User: The target is a DUF5678 domain-containing protein.

Target sequence: MTFFESERATYHANYEALLVHEGKFVAIKGETIAGVRQTYDQVVELGYERFGPVPFLVKRIRLEDDTTSHFIRP

Starting antibody Fv, with heavy (HC) and light (LC) chains each numbered sequentially: VH: QVQLKESGPGLVAPSQSLSITCTVSGFSLTDHFVHWVRQPPGKGLEWLGVILLKGLTLYNSALMSRLSINRDNSKSQVFLKLNSLQTDDTAIYYCARNNRTEGQVFNYWGQGTLVTVSA VL: DIQMTQSPASLSASVGETVTITCRASENIYDRLAWYQHKQGKSPQLLVYNADNLEEGVPSRFSGSGSGTQFSLKINSLQPEDFGSYYCQHHFFLPLTFGGGTKLEIK

Predicted structure:
Amino acid sequence: MTFFESERATYHANYEALLVHEGKFVAIKGETIAGVRQTYDQVVELGYERFGPVPFLVKRIRLEDDTTSHFIRP
Amino acid sequence: QVQLKESGPGLVAPSQSLSITCTVSGFSLTDHFVHWVRQPPGKGLEWLGVILLKGLTLYNSALMSRLSINRDNSKSQVFLKLNSLQTDDTAIYYCARNNRTEGQVFNYWGQGTLVTVSA
Amino acid sequence: DIQMTQSPASLSASVGETVTITCRASENIYDRLAWYQHKQGKSPQLLVYNADNLEEGVPSRFSGSGSGTQFSLKINSLQPEDFGSYYCQHHFFLPLTFGGGTKLEIK
Repeated sequence: MTFFESERATYHANYEALLVHEGKFVAIKGETIAGVRQTYDQVVELGYERFGPVPFLVKRIRLEDDTTSHFIRP
Repeated sequence: QVQLKESGPGLVAPSQSLSITCTVSGFSLTDHFVHWVRQPPGKGLEWLGVILLKGLTLYNSALMSRLSINRDNSKSQVFLKLNSLQTDDTAIYYCARNNRTEGQVFNYWGQGTLVTVSA
Repeated sequence: DIQMTQSPASLSASVGETVTITCRASENIYDRLAWYQHKQGKSPQLLVYNADNLEEGVPSRFSGSGSGTQFSLKINSLQPEDFGSYYCQHHFFLPLTFGGGTKLEIK
């Protein structure tokens, strides 16, 4: 199932910049990146702080070129 | 090695307060959320609440008037307090943590501690 | 809060049978659904997360499926150790909730 297409597009548009943080986690809503954090729970909390209590994408940053197989679904 | 262990009072009288301590090791409370879950005898699992990394809390709405979660990061301890106890608060109480990169799913649990509320 | 409705509440089956347990969310949770096994005297055990991802060490006879508001856990070729209680739990965002549980008993 495909979802969070806007946030996925945001991830890919920023991929080179994000990849320097490989293995860490990013939180994205629409075209906005809340930030990058070392752990899943840290980035989830950042997402709540920046976006509020709404759905947003959390993605582990990976060194791979397949756009669909590497997303961590919220 | 990630571990969680609950320590509670065992037997408590109605109308009093329940206090349970979850002692954690192998991780920092500034890095991972700790959740509380209980199971009354013969009934299902009930999520109670969570303490976030900066100390903010979210509670099960049915219990929020009686429930508080606090912590002491320097002691690696999370505290559950439930006030105005009733006999149906008898349950096994667990603390739990997610180590998954993909959601708040609990793959680390304490062994649980039984609290019996009875006169 | 997101309500999780689980069915059936109890189920009797024989070793070797295939069973399916269902879970319905009160709103769209996408694929953010987990399944747990809970045996009396033990801590709950994660079986499935993200609707269809099998937790490491869980036998392949367990499988999850679904998305949106409807989800299922299927257990193929039941073994004696599979009897116990099963719970769904959404992990879409806080606060979290569990389904009411399904008790799976030997026939």

Advisor: All the structures and binding effects here come from computational prediction, not measurement.

User: The first trial is LC F93H, in CDR-L3, where the phenylalanine only grazes target Y48. What happens?

Advisor: Predicted affinity is essentially unchanged. The histidine rests against target P55, apparently trading one minor contact for another. The starting design remains the template, the best design so far, on which each trial builds.

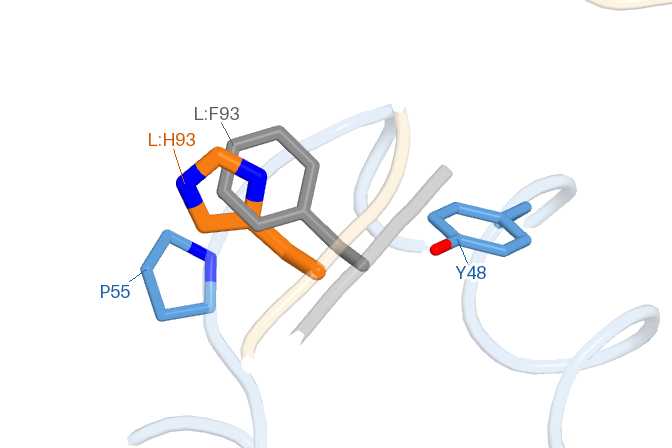
LC F93H near target Y48 and P55, with the old side chain gray, the new one orange and the target's residues blue. These views use one predicted model apiece and draw its polar contacts as dashes; a bond that most other predictions lack is treated as absent in the text.

User: What about HC R100P + LC R32K? The CDR-H3 arginine brushes target Y40, and the CDR-L1 arginine brushes target R73.

Advisor: The calculation has no real preference, so the template stays. The proline still brushes Y40, while the lysine makes no stable contact. Neither arginine seems to contribute much.

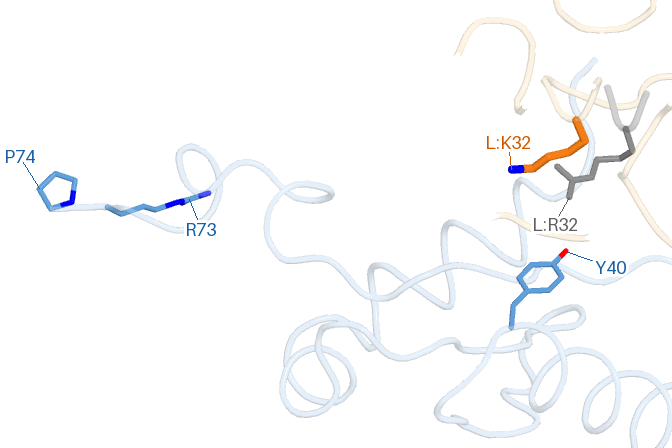
LC R32K with target Y40, R73 and P74.

User: HC F33, in CDR-H1, packs against D41, V44 and E45 on a target helix, and has a backbone hydrogen bond to D41. How does HC F33G fare?

Advisor: It is predicted to impair binding severely and is dropped. No reliable pose emerges. Glycine probably leaves a gap against the helix, and its flexibility may also loosen the loop.

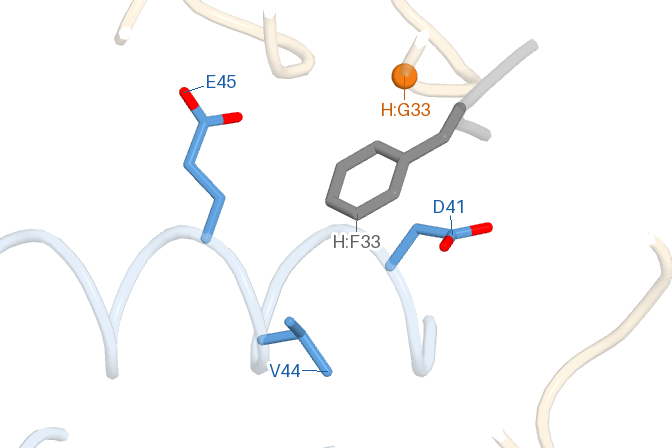
HC F33G with target D41, V44 and E45.

User: Next is HC T101I, in CDR-H3. The threonine lies against F25, on a target strand.

Advisor: The predicted effect is neutral, and threonine stays. Isoleucine only skims target F25 and Y40, so its extra hydrophobic surface seems to find little use.

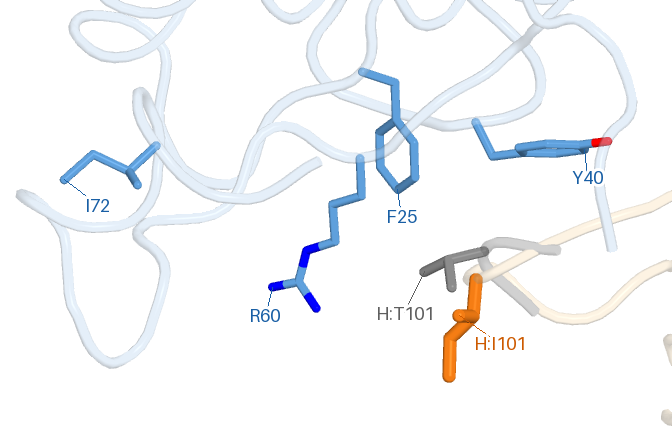
HC T101I with target F25, Y40, R60 and I72.

User: And HC K54G + HC G103D? In CDR-H2, K54 forms a salt bridge with target E49, packs against E45 and hydrogen-bonds to it through the backbone. In CDR-H3, G103 has a backbone hydrogen bond to target Y40.

Advisor: The pair is expected to reduce affinity and is set aside. The modelled pose is too uncertain to read contacts from. Removing a positive charge and adding a negative one plausibly suits this acidic helix poorly, but either substitution could be responsible.

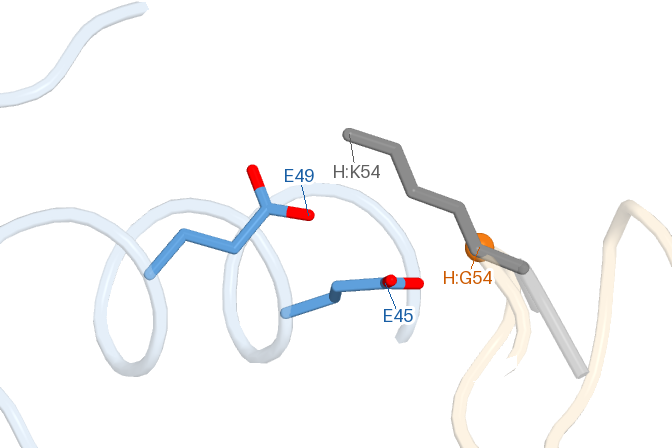
HC K54G with target E45 and E49.

User: LC N50, in CDR-L2, has no consistent contact with the target. What does LC N50D do?

Advisor: It leaves predicted binding about where it was, and the template is unchanged. Aspartate also finds no steady partner, which may be why the charge matters little.

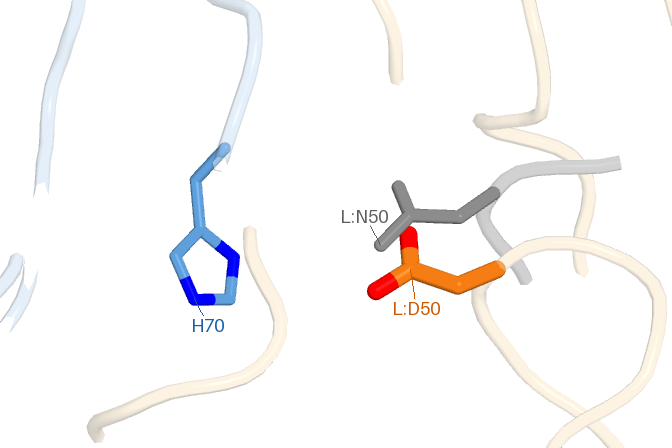
LC N50D with target H70.

User: Back at LC F93, with its glancing contact to target Y48, how about LC F93W?

Advisor: The calculation rates the two about equally, so phenylalanine stays. Tryptophan spreads over the target loop at P53, V54 and P55, yet gains no advantage. With histidine also neutral, this position appears tolerant of different rings.

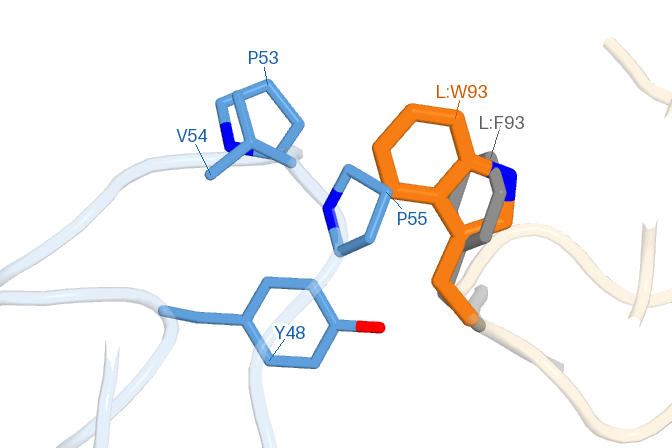
LC F93W with target Y48, P53, V54 and P55.

User: Now HC F33M + LC R32W. The phenylalanine sits on target D41, V44 and E45, and the arginine just reaches target R73.

Advisor: The predicted effect is strongly positive, and this becomes the template. Methionine keeps the backbone hydrogen bond to D41 and the packing on D41 and V44. Tryptophan packs against target F3, F4 and R73. Two hydrogen bonds disappear, from HC Q104 to target D41 and from the LC L94 backbone to target Y48.

A broad aromatic ring plausibly suits two phenylalanines and an arginine better than another positive charge does. Flexible methionine may also fit the helix well, however, and neither substitution is tested alone.

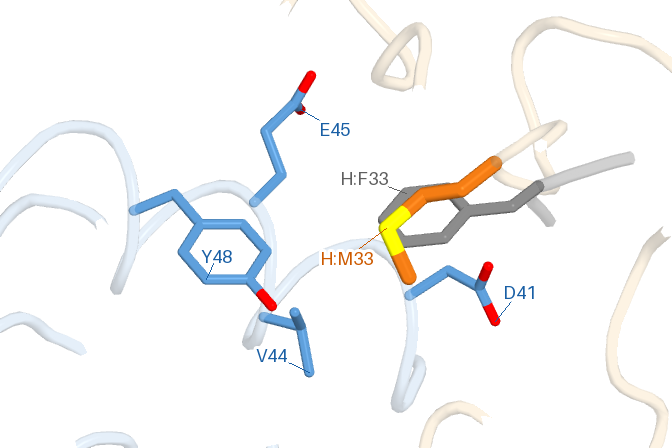
HC F33M with target D41, V44, E45 and Y48.

User: Its CDR-H1 neighbor, HC H32, makes only slight contact with target D41. What follows from HC H32Y?

Advisor: Predicted affinity is much lower, so histidine is retained. Tyrosine touches D41 just as lightly, and the contacts do not explain the drop. The larger ring might disturb the loop that positions HC M33.

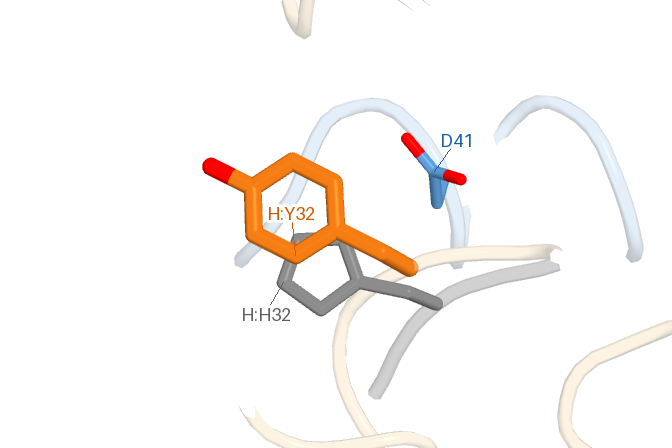
HC H32Y with target D41.

User: LC P95, in CDR-L3, makes no steady target contact. What about LC P95L?

Advisor: It is disfavored by the calculation and is not kept. Leucine makes no steady contact either, but the interface shifts. HC D31 gains hydrogen bonds to target T39 and Q42, while HC M33 loses its packing on V44 and LC W32 loses F3. Proline's rigid backbone may hold the loop in a shape that supports packing elsewhere.

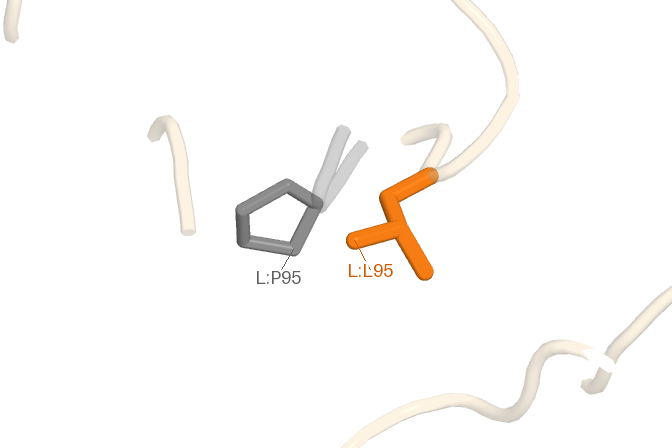
LC P95L, with no target residue close enough to be drawn.

User: Then HC L56S, in CDR-H2, where leucine grazes target E49?

Advisor: This is expected to enhance affinity, and it joins the template. Serine has no stable target contact, so no new interaction accounts for the gain. A small polar residue may simply sit more comfortably than a hydrophobic one near a glutamate.

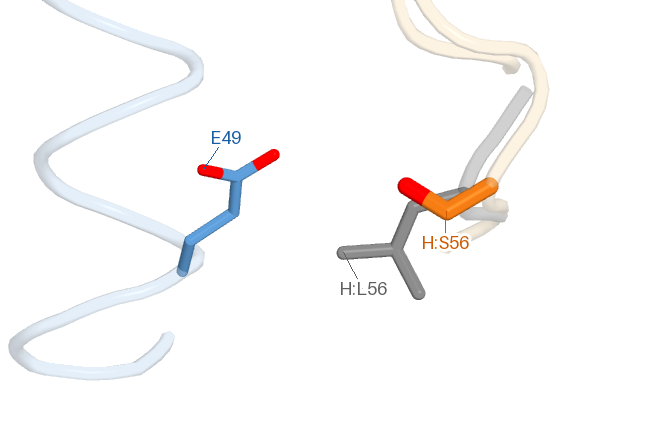
HC L56S with target E49.

User: Consider HC G103P + LC D31N. The glycine's backbone hydrogen-bonds to target Y40. The aspartate, in CDR-L1, now packs against target M1 and forms a salt bridge with R73.

Advisor: Together they are predicted to impair binding greatly, and both are discarded. Proline packs against target Y40 and V44 without the hydrogen bond, and asparagine has no lasting contact. HC T101 leaves target F25, although HC M33 gains packing on E45 and Y48, and HC N98 hydrogen-bonds to D41.

Proline lacks a backbone NH and asparagine lacks the charge for a salt bridge. Either could be costly, and this trial cannot separate them.

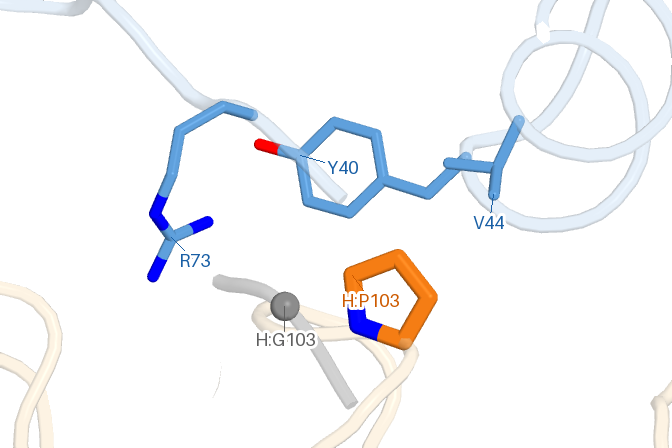
HC G103P with target Y40, V44 and R73, the old binder laid onto the new pose.

User: What of HC H32Y + LC F92I? The histidine brushes target D41, and the CDR-L3 phenylalanine packs against target F4 and P55.

Advisor: The predicted effect is strongly negative, so the template stands. Tyrosine again brushes D41, and isoleucine keeps P55 but loses F4. Added packing of HC M33 on target E45 and LC D31 on target F3 does not compensate. HC H32Y was strongly disfavored alone and could explain the result, leaving the cost of isoleucine unknown.

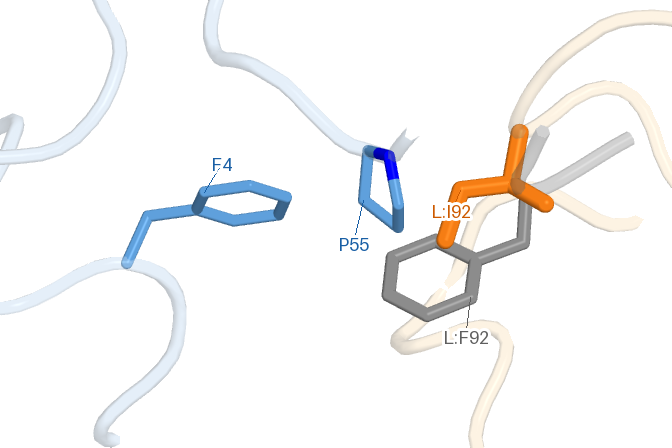
LC F92I with target F4 and P55.

User: And HC L52I + LC F92H? The CDR-H2 leucine lies against target E45 and Y48, and the phenylalanine against F4 and P55.

Advisor: The calculation heavily disfavors this pair, and neither is carried forward. It gives no dependable pose. Isoleucine branches closer to the backbone and may fit the helix poorly, while histidine offers a smaller, more polar ring to a hydrophobic patch. Their separate effects are unresolved.

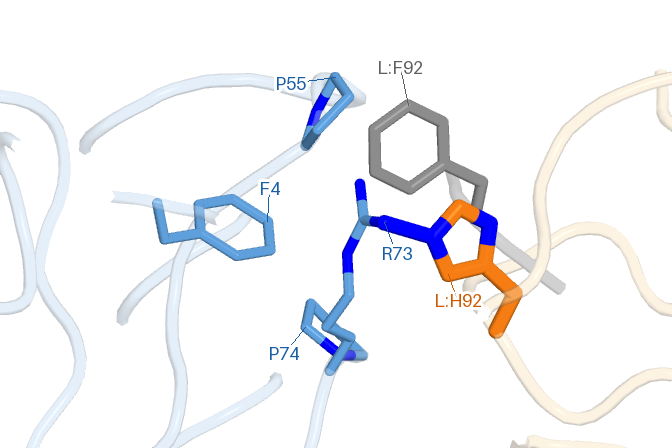
LC F92H with target F4, P55, R73 and P74.

User: HC L53, also in CDR-H2, packs against target D41, Q42 and E45, with a backbone hydrogen bond to E45. How does HC L53V do?

Advisor: Predicted affinity is lower, and leucine stays. Valine keeps the same partners and HC S56 gains a hydrogen bond to target E45, but LC F92 loses its packing on target F4. The shorter side chain may seat the antibody differently, at a cost to the other chain's fit.

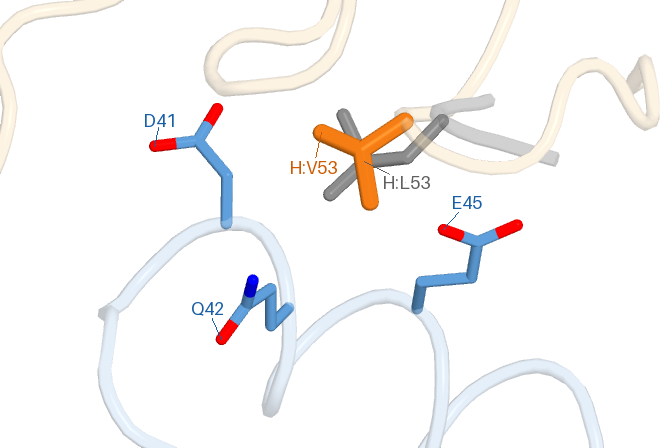
HC L53V with target D41, Q42 and E45.

User: What about HC L52F, replacing the leucine that rests on target E45 and Y48?

Advisor: It is predicted to improve binding and becomes the template. Phenylalanine packs against the same residues. LC F93 gains contact with target P53 and LC L94 recovers its backbone hydrogen bond to Y48, while HC L53 stops packing on E45 and HC L58 on Y48. A flat ring probably complements the tyrosine and the glutamate's carbon chain better than leucine does.

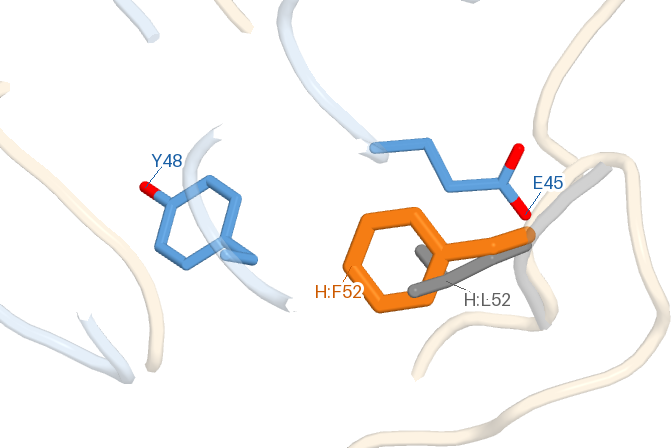
HC L52F with target E45 and Y48.

User: Which design is best overall?

Advisor: The one carrying HC F33M + HC L52F + HC L56S + LC R32W. Its predicted affinity is far higher than the starting design's, and its interface is modelled with confidence.

Final sequence: VH: QVQLKESGPGLVAPSQSLSITCTVSGFSLTDHMVHWVRQPPGKGLEWLGVIFLKGSTLYNSALMSRLSINRDNSKSQVFLKLNSLQTDDTAIYYCARNNRTEGQVFNYWGQGTLVTVSA VL: DIQMTQSPASLSASVGETVTITCRASENIYDWLAWYQHKQGKSPQLLVYNADNLEEGVPSRFSGSGSGTQFSLKINSLQPEDFGSYYCQHHFFLPLTFGGGTKLEIK

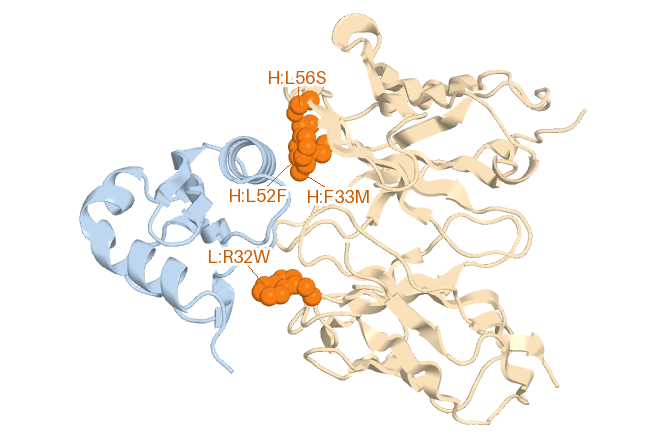
The whole final complex, with the target pale blue, the binder pale orange and side chains that differ from the start as orange spheres.

User: So what does this target want from a binder?

Advisor: The predictions favor substantial hydrophobic side chains along the target helix from Y40 to E49: methionine at HC 33, phenylalanine at HC 52 and leucine at HC 53. Polar contacts accompany them, with HC K54 pairing with target E49 and the HC G103 backbone bonding to Y40. Nearby, serine is preferred to leucine at HC 56.

On the target's loops, the best model uses aromatics: LC Y30 on M1 and F3, LC W32 on F3, F4 and R73, and LC F92 on F4 and P55. LC D31 supplies a negative charge for target R73. Support for HC M33, K54 and G103 and for LC D31, W32 and F92 rests partly on paired substitutions, so their individual roles are less certain.

The calculations argue against glycine at HC 33, valine at HC 53, and pairs of substitutions that remove a salt bridge and alter HC G103. They also disfavor tyrosine at HC 32 and leucine at LC 95, so a residue with little or no target contact is not necessarily free to change.